Client: An aspartate on a helix stands out at this site, with lysine, tyrosine and arginine from an antibody's heavy chain gathered around it. It belongs to a Trichococcus DNA topoisomerase, possibly just one domain.

The target sequence is: MSDTFFQEKTREQVLEWLRVKYDKGFRYVVRDCVNDTWLVIYSMKPKRYMDDGCWGYRERDFDNIESMPAEIIRNSDMHEISWNNRSPTDLEKLLKIGVK

The starting antibody Fv is: VH: QVQLQQSGAELVRAGSSVKMSCKASGYTFTDYIFNWVKQRPGQGLEWIGYIIAYNGKTSYNEKFKGKTTLTVDRSSSTAYMQLRSLTSEDAAVYFCARQKYYNRPIPLARMDSWGQGTTLTVSS VL: DIQMTQTTSSLSASLGDRVTISCRASQDIATVLNWYQQKPDGTVKLLIYYAKNLQSGVPSRFSGSGSGTDYSLTISNLEHEDIATYFCQQTLKLPFTFGGGTKLEIK

This is the structural model for those sequences.
């Protein structure tokens, strides 16, 4: 991890990072309840584990979770990405990919 | 009910090896990572490493690489730690502690259940 | 490695007191910090995870706070069963590291 990994990122920095990660196959972004200072991105749709206060992949709910990468970025103030959202935020919609 | 039952106290000669166990019950074993923690008398806690129960993959504190080997037996829901080439520095209480496993960049590493500890004494 | 410092190694208080135990990290750990209680018999129990979340079954008189490098555990209305040593732990980066502990005693 780079020395800047732990620094709070601005909305603009997060959106720039998300565009790069979308091109690498990431499709969803979430925020956990139990650790709300980070955004987590996934290539496939994660599940919300209400008892644990987090999103993710667990092996009994998914096949091959070790091949399903996830990444994290520090950001506390993009509140539209929230634990209270019933579904993960779709990166295509957030980044307005394909919208004219 | 969740239990982590550790093997009994050990008295072992310097230079030899010891293998201690941590038997899990009351939950789905393969949902968890097992951490091992060292506590020497009058000192704090030191993280040794963990093992992922699902696939047997390990992560070690650099200080303990070469000293320790972590394994699991999924059929008996038991985690093991072997310590080799024992010295007086290895005399301590050793804890196993579980954490729930998710495939995440930052683990949800809250050690929510701890074994009772295994006391290791090393004789010369 | 991230160093965790609990500068107070021993603390004396009276029943019913409000007690605060401090923990400092050598770098920003973004609230990725847990608190554990070790009773005199050696048993260890998770109290607080990710700085402020109360573990199931832990009395509500325990609370955690902090951000960046500075964190604290508060016991409001100290009871006799709270005699223990309290450890903070960061789990942001490997190796996971613990503070040196704060031993709480009753006057």
């Amino acid at each position: 991890m780079s020395d800047t990994f732990f620094q709070e990122k601005t909305r603009e920095q997060v959106l720039e990072w998300l565009r790069v990660k979308y091109d690498k196959g990431f499709r969803y972004v979430v925020r956990d309840c139990v650790n709300d200072t980070w955004l987590v991105i996934y290539s496939m749709k994660p599940k919300r584990y209400m008892d644990d206060g987090c999103w993710g992949y667990r092996e009994r709910d998914f096949d091959n979770i070790e091949s399903m990468p996830a990444e994290i970025i520090r950001n506390s103030d993009m509140h539209e990405i929230s634990w209270n959202n019933r579904s993960p935020t779709d990166l295509e919609k957030l980044l307005k990919i394909g919208v004219k | 009910q969740v239990q982590l039952q550790q093997s009994g106290a050990e008295l072992v000669r310097a230079g030899s090896s010891v293998k201690m166990s941590c038997k899990a019950s009351g939950y789905t074993f393969t949902d968890y990572i097992f951490n091992w923690v060292k506590q020497r008398p009058g000192q704090g806690l030191e993280w040794i490493g963990y093992i992922i129960a699902y696939n047997g993959k390990t992560s070690y504190n650099e200080k303990f690489k070469g000293k320790t080997t972590l394994t699991v037996d999924r059929s008996s829901s038991t985690a093991y730690m072997q310590l080799r080439s024992l010295t007086s520095e290895d005399a301590a209480v050793y804890f196993c502690a579980r954490q729930k496993y998710y495939n995440r960049p930052i683990p949800l590493a809250r050690m929510d259940s701890w074994g009772q500890g295994t006391t290791l004494t090393v004789s010369s | 490695d991230i160093q965790m410092t609990q500068t107070t190694s021993s603390l004396s208080a009276s029943l019913g007191d409000r007690v605060t135990i401090s923990c400092r990290a050598s770098q920003d750990i973004a609230t990725v910090l847990n608190w554990y209680q070790q009773k005199p018999d050696g048993t260890v129990k998770l109290l607080i995870y990710y700085a402020k979340n109360l573990q199931s079954g832990v009395p509500s008189r325990f609370s955690g706070s902090g951000s960046g490098t500075d964190y604290s555990l508060t016991i409001s209305n100290l009871e006799h069963e709270d005699i223990a040593t309290y450890f903070c732990q960061q789990t942001l980066k490997l190796p996971f590291t613990f503070g040196g502990g704060t031993k709480l005693e009753i006057k």

Consultant: That is the target's Asp52. Numbering runs sequentially along each chain, without an antibody scheme. Antibody residues are marked heavy or light, and all others are the target's. Every structure and verdict here comes from computation, not from measured binding, and each variant is compared with the best design so far.

Client: Heavy Asp31, in CDR1, forms salt bridges with Arg58 and Arg60, while heavy Pro107, in CDR3, has no steady contact. Heavy Asp31Ile + heavy Pro107Ser: keep or toss?

Consultant: Keep; predicted binding improves. Heavy Ile31 rests against Glu59 and Phe62, and heavy Ser107 only grazes the target. Heavy Tyr54 and heavy Tyr101 also settle onto Phe62, the latter reaching Ile65 too. Covering that hydrophobic patch may be worth more than the salt bridges, though either edit could be responsible. Both carry forward.

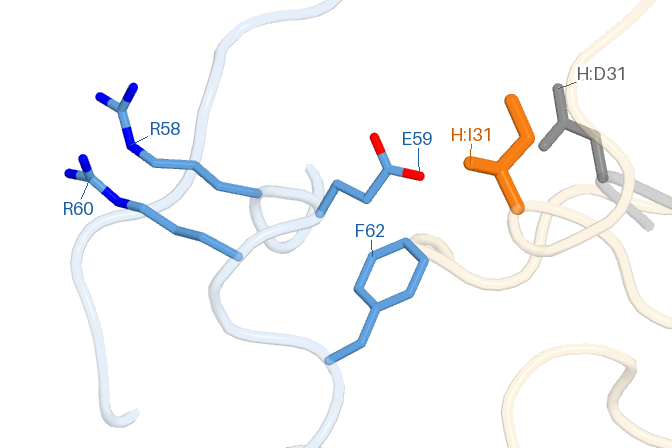
Heavy Asp31Ile beside Arg58, Glu59, Arg60 and Phe62, with the old side chain gray, the new one orange and the target's residues blue. Dashes in these pictures mark polar contacts in a single prediction; the discussion ignores those that don't recur across predictions.

Client: Heavy Tyr101, in CDR3, now lies on Phe62 and Ile65, and light Tyr49, in the framework, on Val34. What happens to affinity with heavy Tyr101Trp + light Tyr49Val?

Consultant: Predicted affinity falls. The tryptophan keeps Phe62 but loses Ile65, and the valine seems too short to reach Val34. Either loss of nonpolar contact could explain it.

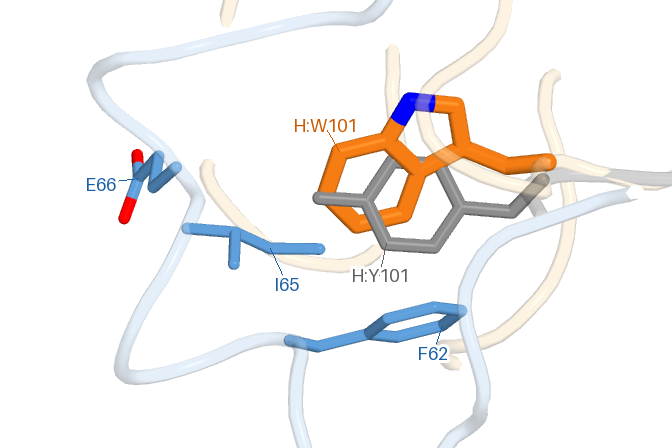
Heavy Tyr101Trp near Phe62, Ile65 and Glu66.

Client: Heavy Lys100, in CDR3, lies against Asp52 and forms a salt bridge with it. Light Thr31, in CDR1, brushes Asn35 and Thr37. Should heavy Lys100Arg + light Thr31Gln be avoided?

Consultant: No, it boosts predicted binding, and both edits stay. Neither new side chain touches much, and that salt bridge disappears. However, heavy Tyr102 now packs against Asp52 and Cys54, and heavy Asn103 against Tyr42, so the benefit may come from how the loop settles.

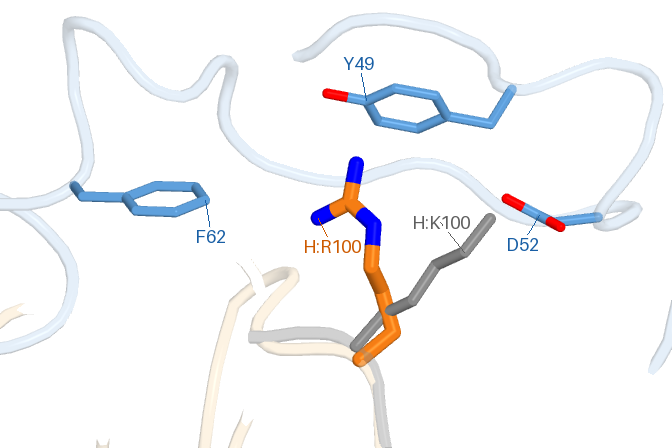
Heavy Lys100Arg near Tyr49, Asp52 and Phe62.

Client: Light Asp28, in CDR1, pairs with Arg74, and heavy Tyr101 still covers Phe62 and Ile65. Does heavy Tyr101Trp + light Asp28Leu hold the target as well as before?

Consultant: No, it is predicted to hold far less well, and the antibody shifts on the target. This time the tryptophan keeps both contacts, while the leucine only skims Phe6 and cannot pair with a charge. The missing salt bridge is a suspect, but tryptophan has now appeared in both setbacks.

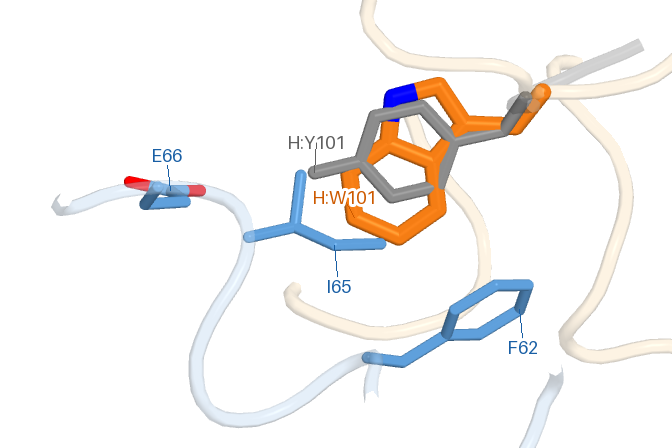
Heavy Tyr101Trp with Phe62, Ile65 and Glu66.

Client: Light Asn53, in CDR2, touches Val34 and hydrogen-bonds to its backbone. Would heavy Tyr101Ser + light Asn53Ser, which also takes the ring off Phe62 and Ile65, be a step backward?

Consultant: Yes, predicted binding worsens sharply. Light Ser53 preserves the hydrogen bond but not the packing. Heavy Ser101 leaves Phe62 and scarcely reaches Ile65. A small polar side chain is probably a poor cover for that greasy surface.

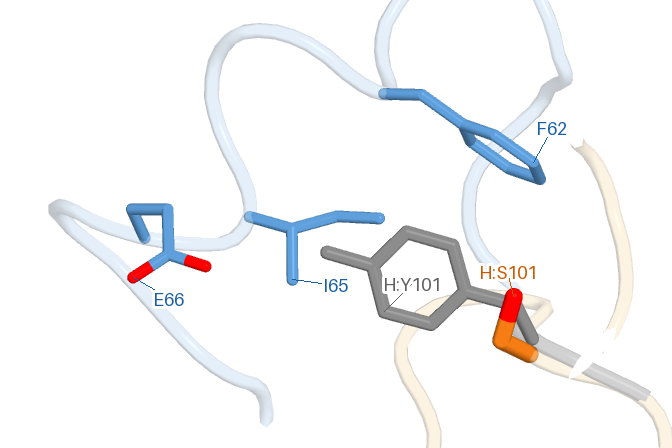
Heavy Tyr101Ser near Phe62, Ile65 and Glu66.

Client: Heavy Asn103, in CDR3, sits against Tyr42, Tyr57 and Ala70, hydrogen-bonding to Tyr42 and, backbone to backbone, to Ala70. Light Val32, in CDR1, grazes Asn35 and Trp38. Heavy Asn103Asp + light Val32His: keep or toss?

Consultant: Toss; modelled binding is much worse. The aspartate keeps the Tyr42 bond and finds the backbone of Tyr57, but the backbone bond to Ala70 goes and the pose moves. The histidine adds no contact. A charge may be costly among these largely nonpolar neighbours.

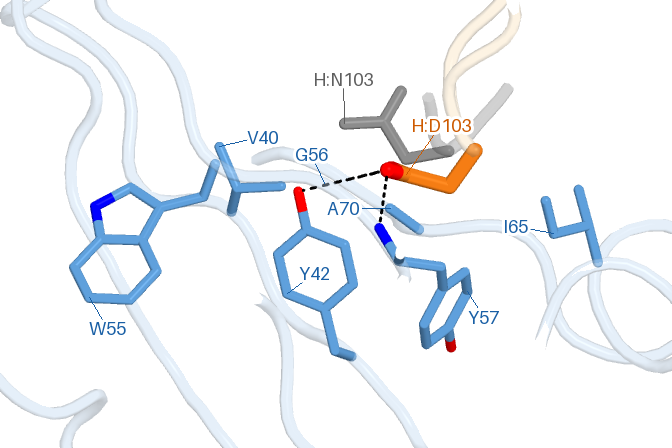
Heavy Asn103Asp among Tyr42, Tyr57, Ile65 and Ala70.

Client: Heavy Arg110, in CDR3, has a salt bridge to Asp52, and light Asn53 holds Val34. How does affinity respond to heavy Arg110Asn + light Asn53Tyr?

Consultant: Computed affinity falls steeply. Neither replacement keeps a steady contact, the antibody moves, and light Asp28 parts from Arg74. Tyrosine may be too bulky to bond where asparagine does, but its effect cannot be separated from the lost positive charge.

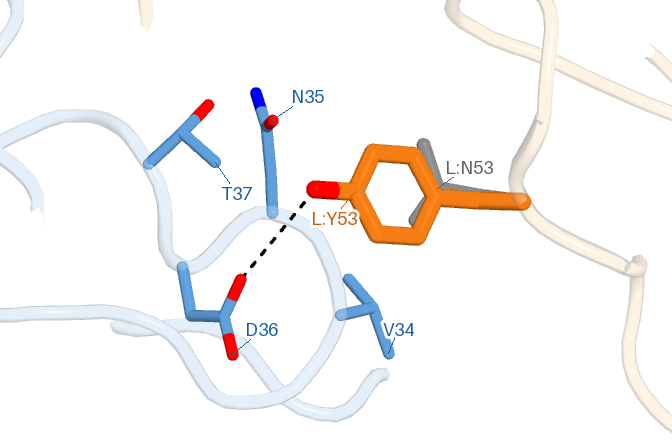
Light Asn53Tyr near Val34, Asn35 and Thr37, with the old binder overlaid on the new pose.

Client: Heavy Tyr54, in CDR2, lies on Phe62 and Asp63 and hydrogen-bonds to Asp63. Heavy Tyr102, in CDR3, nestles against Tyr49, Asp52 and Cys54, bonding to Asp52 and to the Tyr57 backbone. Should heavy Tyr54Leu + heavy Tyr102Arg be avoided?

Consultant: Yes, predicted binding drops a long way. The leucine retains only Phe62. The arginine keeps Tyr49 and the backbone bond and forms a salt bridge with Asp52, but no longer packs on Asp52 or Cys54. Tyrosine's combination of a flat ring and a hydroxyl seems hard to replace at one or both positions.

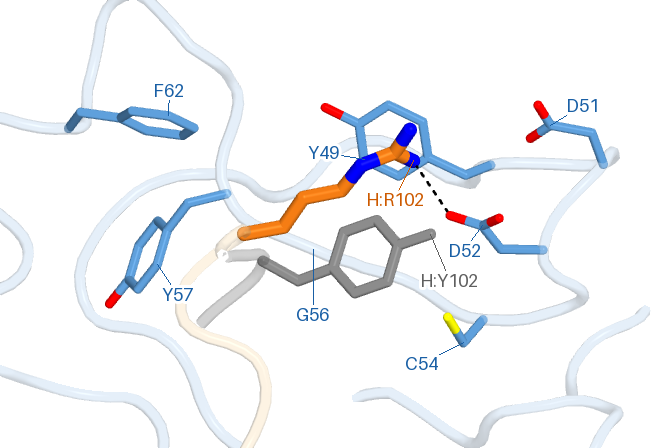
Heavy Tyr102Arg among Tyr49, Asp52, Cys54 and Tyr57.

Client: Heavy Ser107 just brushes Ile72, and light Asp28 has its salt bridge to Arg74. Does heavy Ser107Ala + light Asp28Ser hold on as well as before?

Consultant: No, its predicted grip is far weaker. Neither new residue has a steady contact, and heavy Asn103 stops packing on Tyr42. Since the heavy serine touches so little to begin with, losing the charge opposite Arg74 is the likelier cause.

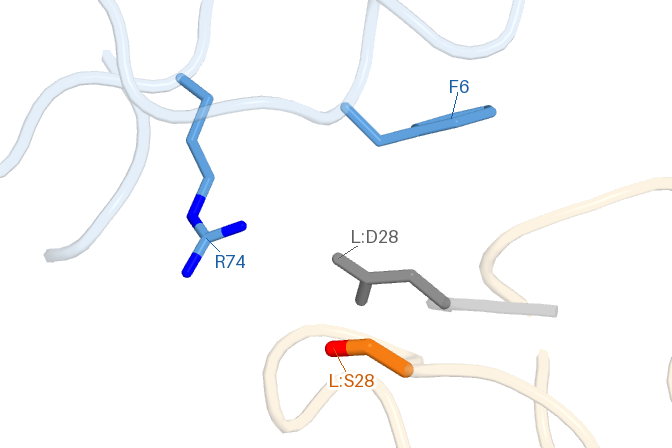
Light Asp28Ser near Phe6 and Arg74.

Client: Would heavy Asn103Ser + light Asp28Asn be a step backward? The old residues are the ones at Tyr42, Tyr57 and Ala70, and at Arg74, respectively.

Consultant: Yes, expected binding worsens. The serine keeps only its packing on Tyr42, without the backbone bond to Ala70. The asparagine rests on Phe6 instead of pairing with Arg74. It has nearly the shape of aspartate, which again suggests that charge matters at light 28.

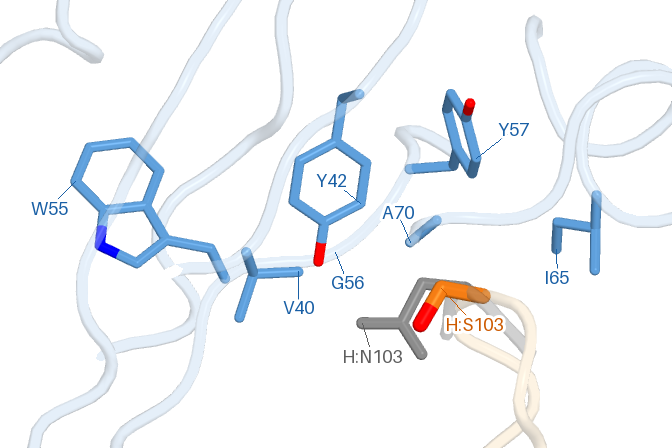
Heavy Asn103Ser among Tyr42, Tyr57 and Ala70.

Client: Heavy Ile31 touches Glu59 and Phe62, and heavy Tyr54 touches Phe62 and Asp63. Keep or toss heavy Ile31Trp + heavy Tyr54Glu?

Consultant: Toss; predicted binding declines. The tryptophan touches only Glu59, and the glutamate makes no lasting contact, plausibly repelled by Glu59 and Asp63. Nearby, heavy Thr30 loses its hydrogen bond to Glu59, and heavy Lys57 its salt bridge to Glu66.

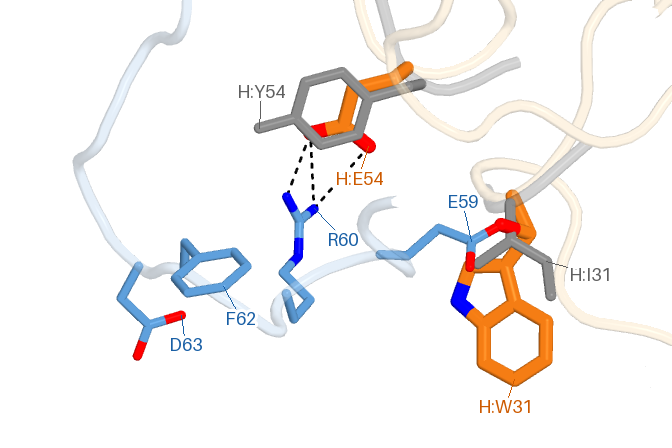
Heavy Ile31Trp + heavy Tyr54Glu near Glu59, Phe62 and Asp63.

Client: With heavy Tyr101 on Phe62 and Ile65, and heavy Asn103 on Tyr42, Tyr57 and Ala70, what does heavy Tyr101Ile + heavy Asn103Asp do to affinity?

Consultant: Predicted affinity falls sharply. The isoleucine misses Phe62 and hardly meets Ile65, so being hydrophobic appears insufficient there. The aspartate stays well packed and keeps the Ala70 backbone bond, but heavy Tyr102 loses its own to Tyr57. Placing a charge here may again carry a cost.

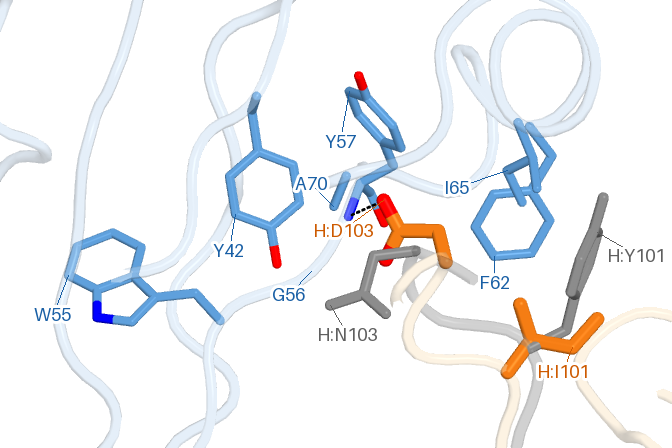
Heavy Tyr101Ile + heavy Asn103Asp near Tyr42, Tyr57, Phe62, Ile65 and Ala70.

Client: Heavy Tyr102 sits against Tyr49, Asp52 and Cys54, with bonds to Asp52 and Tyr57. Light Ala30, in CDR1, lightly touches Asn35, Thr37 and Arg74. Is heavy Tyr102His + light Ala30Tyr one to avoid?

Consultant: Yes, computed binding drops. The smaller histidine loses both hydrogen bonds and makes only glancing contacts. Light Tyr30 lies on Phe6, while light Lys93 leaves it and light Asp28 loses Arg74. The added bulk may disturb that corner, so both edits are suspects.

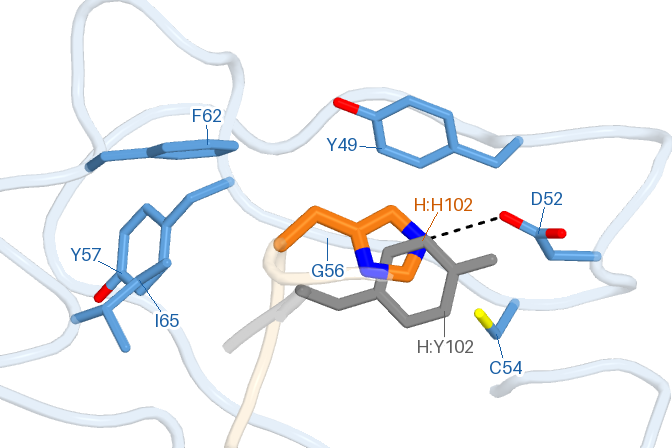
Heavy Tyr102His among Tyr49, Asp52, Cys54 and Tyr57.

Client: Heavy Asn103 has its contacts with Tyr42, Tyr57 and Ala70, while light Thr91, in CDR3, has no steady partner. Does heavy Asn103Gly + light Thr91Ser hold on as well as before?

Consultant: Yes, and it is predicted to hold even better, so both edits carry forward. Glycine keeps just the backbone bond to Ala70, and light Ser91 remains out of contact. Heavy Tyr54 gains Glu59, while heavy Arg110 loses its salt bridge to Asp52. The contacts don't readily explain the gain. Glycine may allow a backbone shape that other residues find awkward, or the light edit may help indirectly.

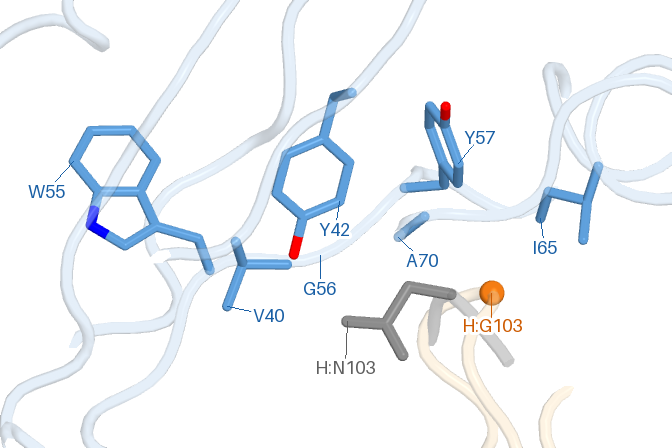
Heavy Asn103Gly among Tyr42, Tyr57 and Ala70.

Client: Heavy Ile31 now rests on Glu59, and heavy Tyr54 spans Glu59, Phe62 and Asp63, hydrogen-bonding to Asp63. Would heavy Ile31Ser + heavy Tyr54Asn be a step backward?

Consultant: Yes, predicted binding worsens. The serine hydrogen-bonds to Glu59, though heavy Thr30 stops doing so. The asparagine keeps Phe62 and the Asp63 bond but covers less of the helix. Hydrogen bonds apparently do not make up for the lost packing.

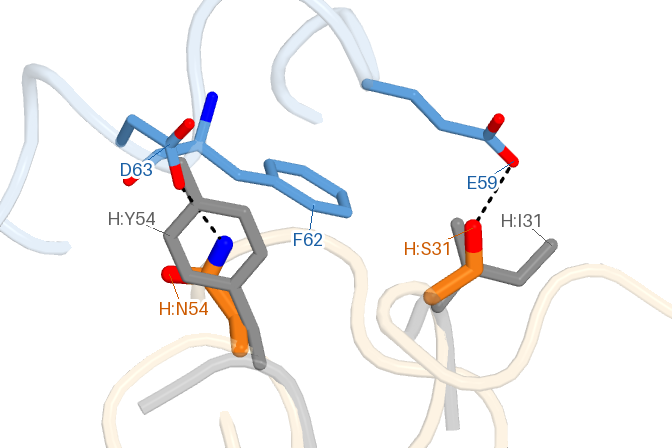
Heavy Ile31Ser + heavy Tyr54Asn near Glu59, Phe62 and Asp63.

Client: Which design comes out best overall?

Consultant: The one with heavy Asp31Ile + heavy Lys100Arg + heavy Asn103Gly + heavy Pro107Ser + light Thr31Gln + light Thr91Ser. It is predicted to bind far better than the start, with a confidently modelled interface.

Its sequence is: VH: QVQLQQSGAELVRAGSSVKMSCKASGYTFTIYIFNWVKQRPGQGLEWIGYIIAYNGKTSYNEKFKGKTTLTVDRSSSTAYMQLRSLTSEDAAVYFCARQRYYGRPISLARMDSWGQGTTLTVSS VL: DIQMTQTTSSLSASLGDRVTISCRASQDIAQVLNWYQQKPDGTVKLLIYYAKNLQSGVPSRFSGSGSGTDYSLTISNLEHEDIATYFCQQSLKLPFTFGGGTKLEIK

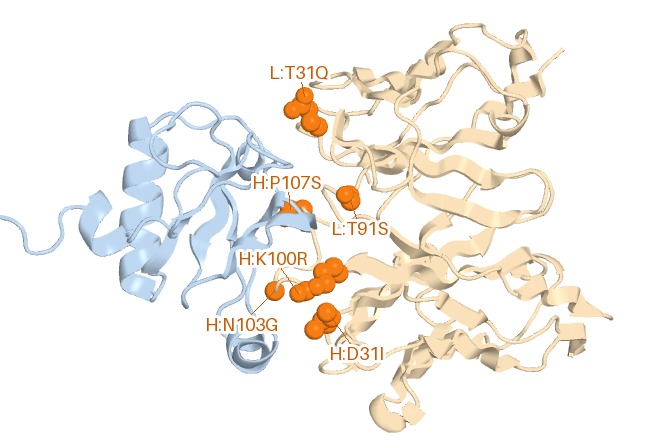
The final complex, with the target pale blue, the binder pale orange and the side chains that differ from the start as orange spheres.

Client: What does this target want from a binder?

Consultant: The edits all come in pairs, so single preferences are inferred. The predictions favor covering the target's Glu59 to Glu66 stretch with isoleucine at heavy 31 and tyrosines at heavy 54 and 101, edged by polar contacts from heavy Thr30, heavy Asn55 and heavy Lys57. They favor tyrosine at heavy 102, against Tyr49, Asp52 and Cys54, and glycine at heavy 103, bonded to the Ala70 backbone. Heavy Arg104, never edited, pairs with Asp32. On the light chain, they favor aspartate at 28 opposite Arg74, a small residue at 30, and light Tyr49 and light Asn53 against Val34.

They disfavor replacing those tyrosines, putting an acid at heavy 54 or 103, and neutralizing light 28. Not every salt bridge needs preserving, since the design improves in prediction while giving up those to Arg58, Arg60 and Asp52.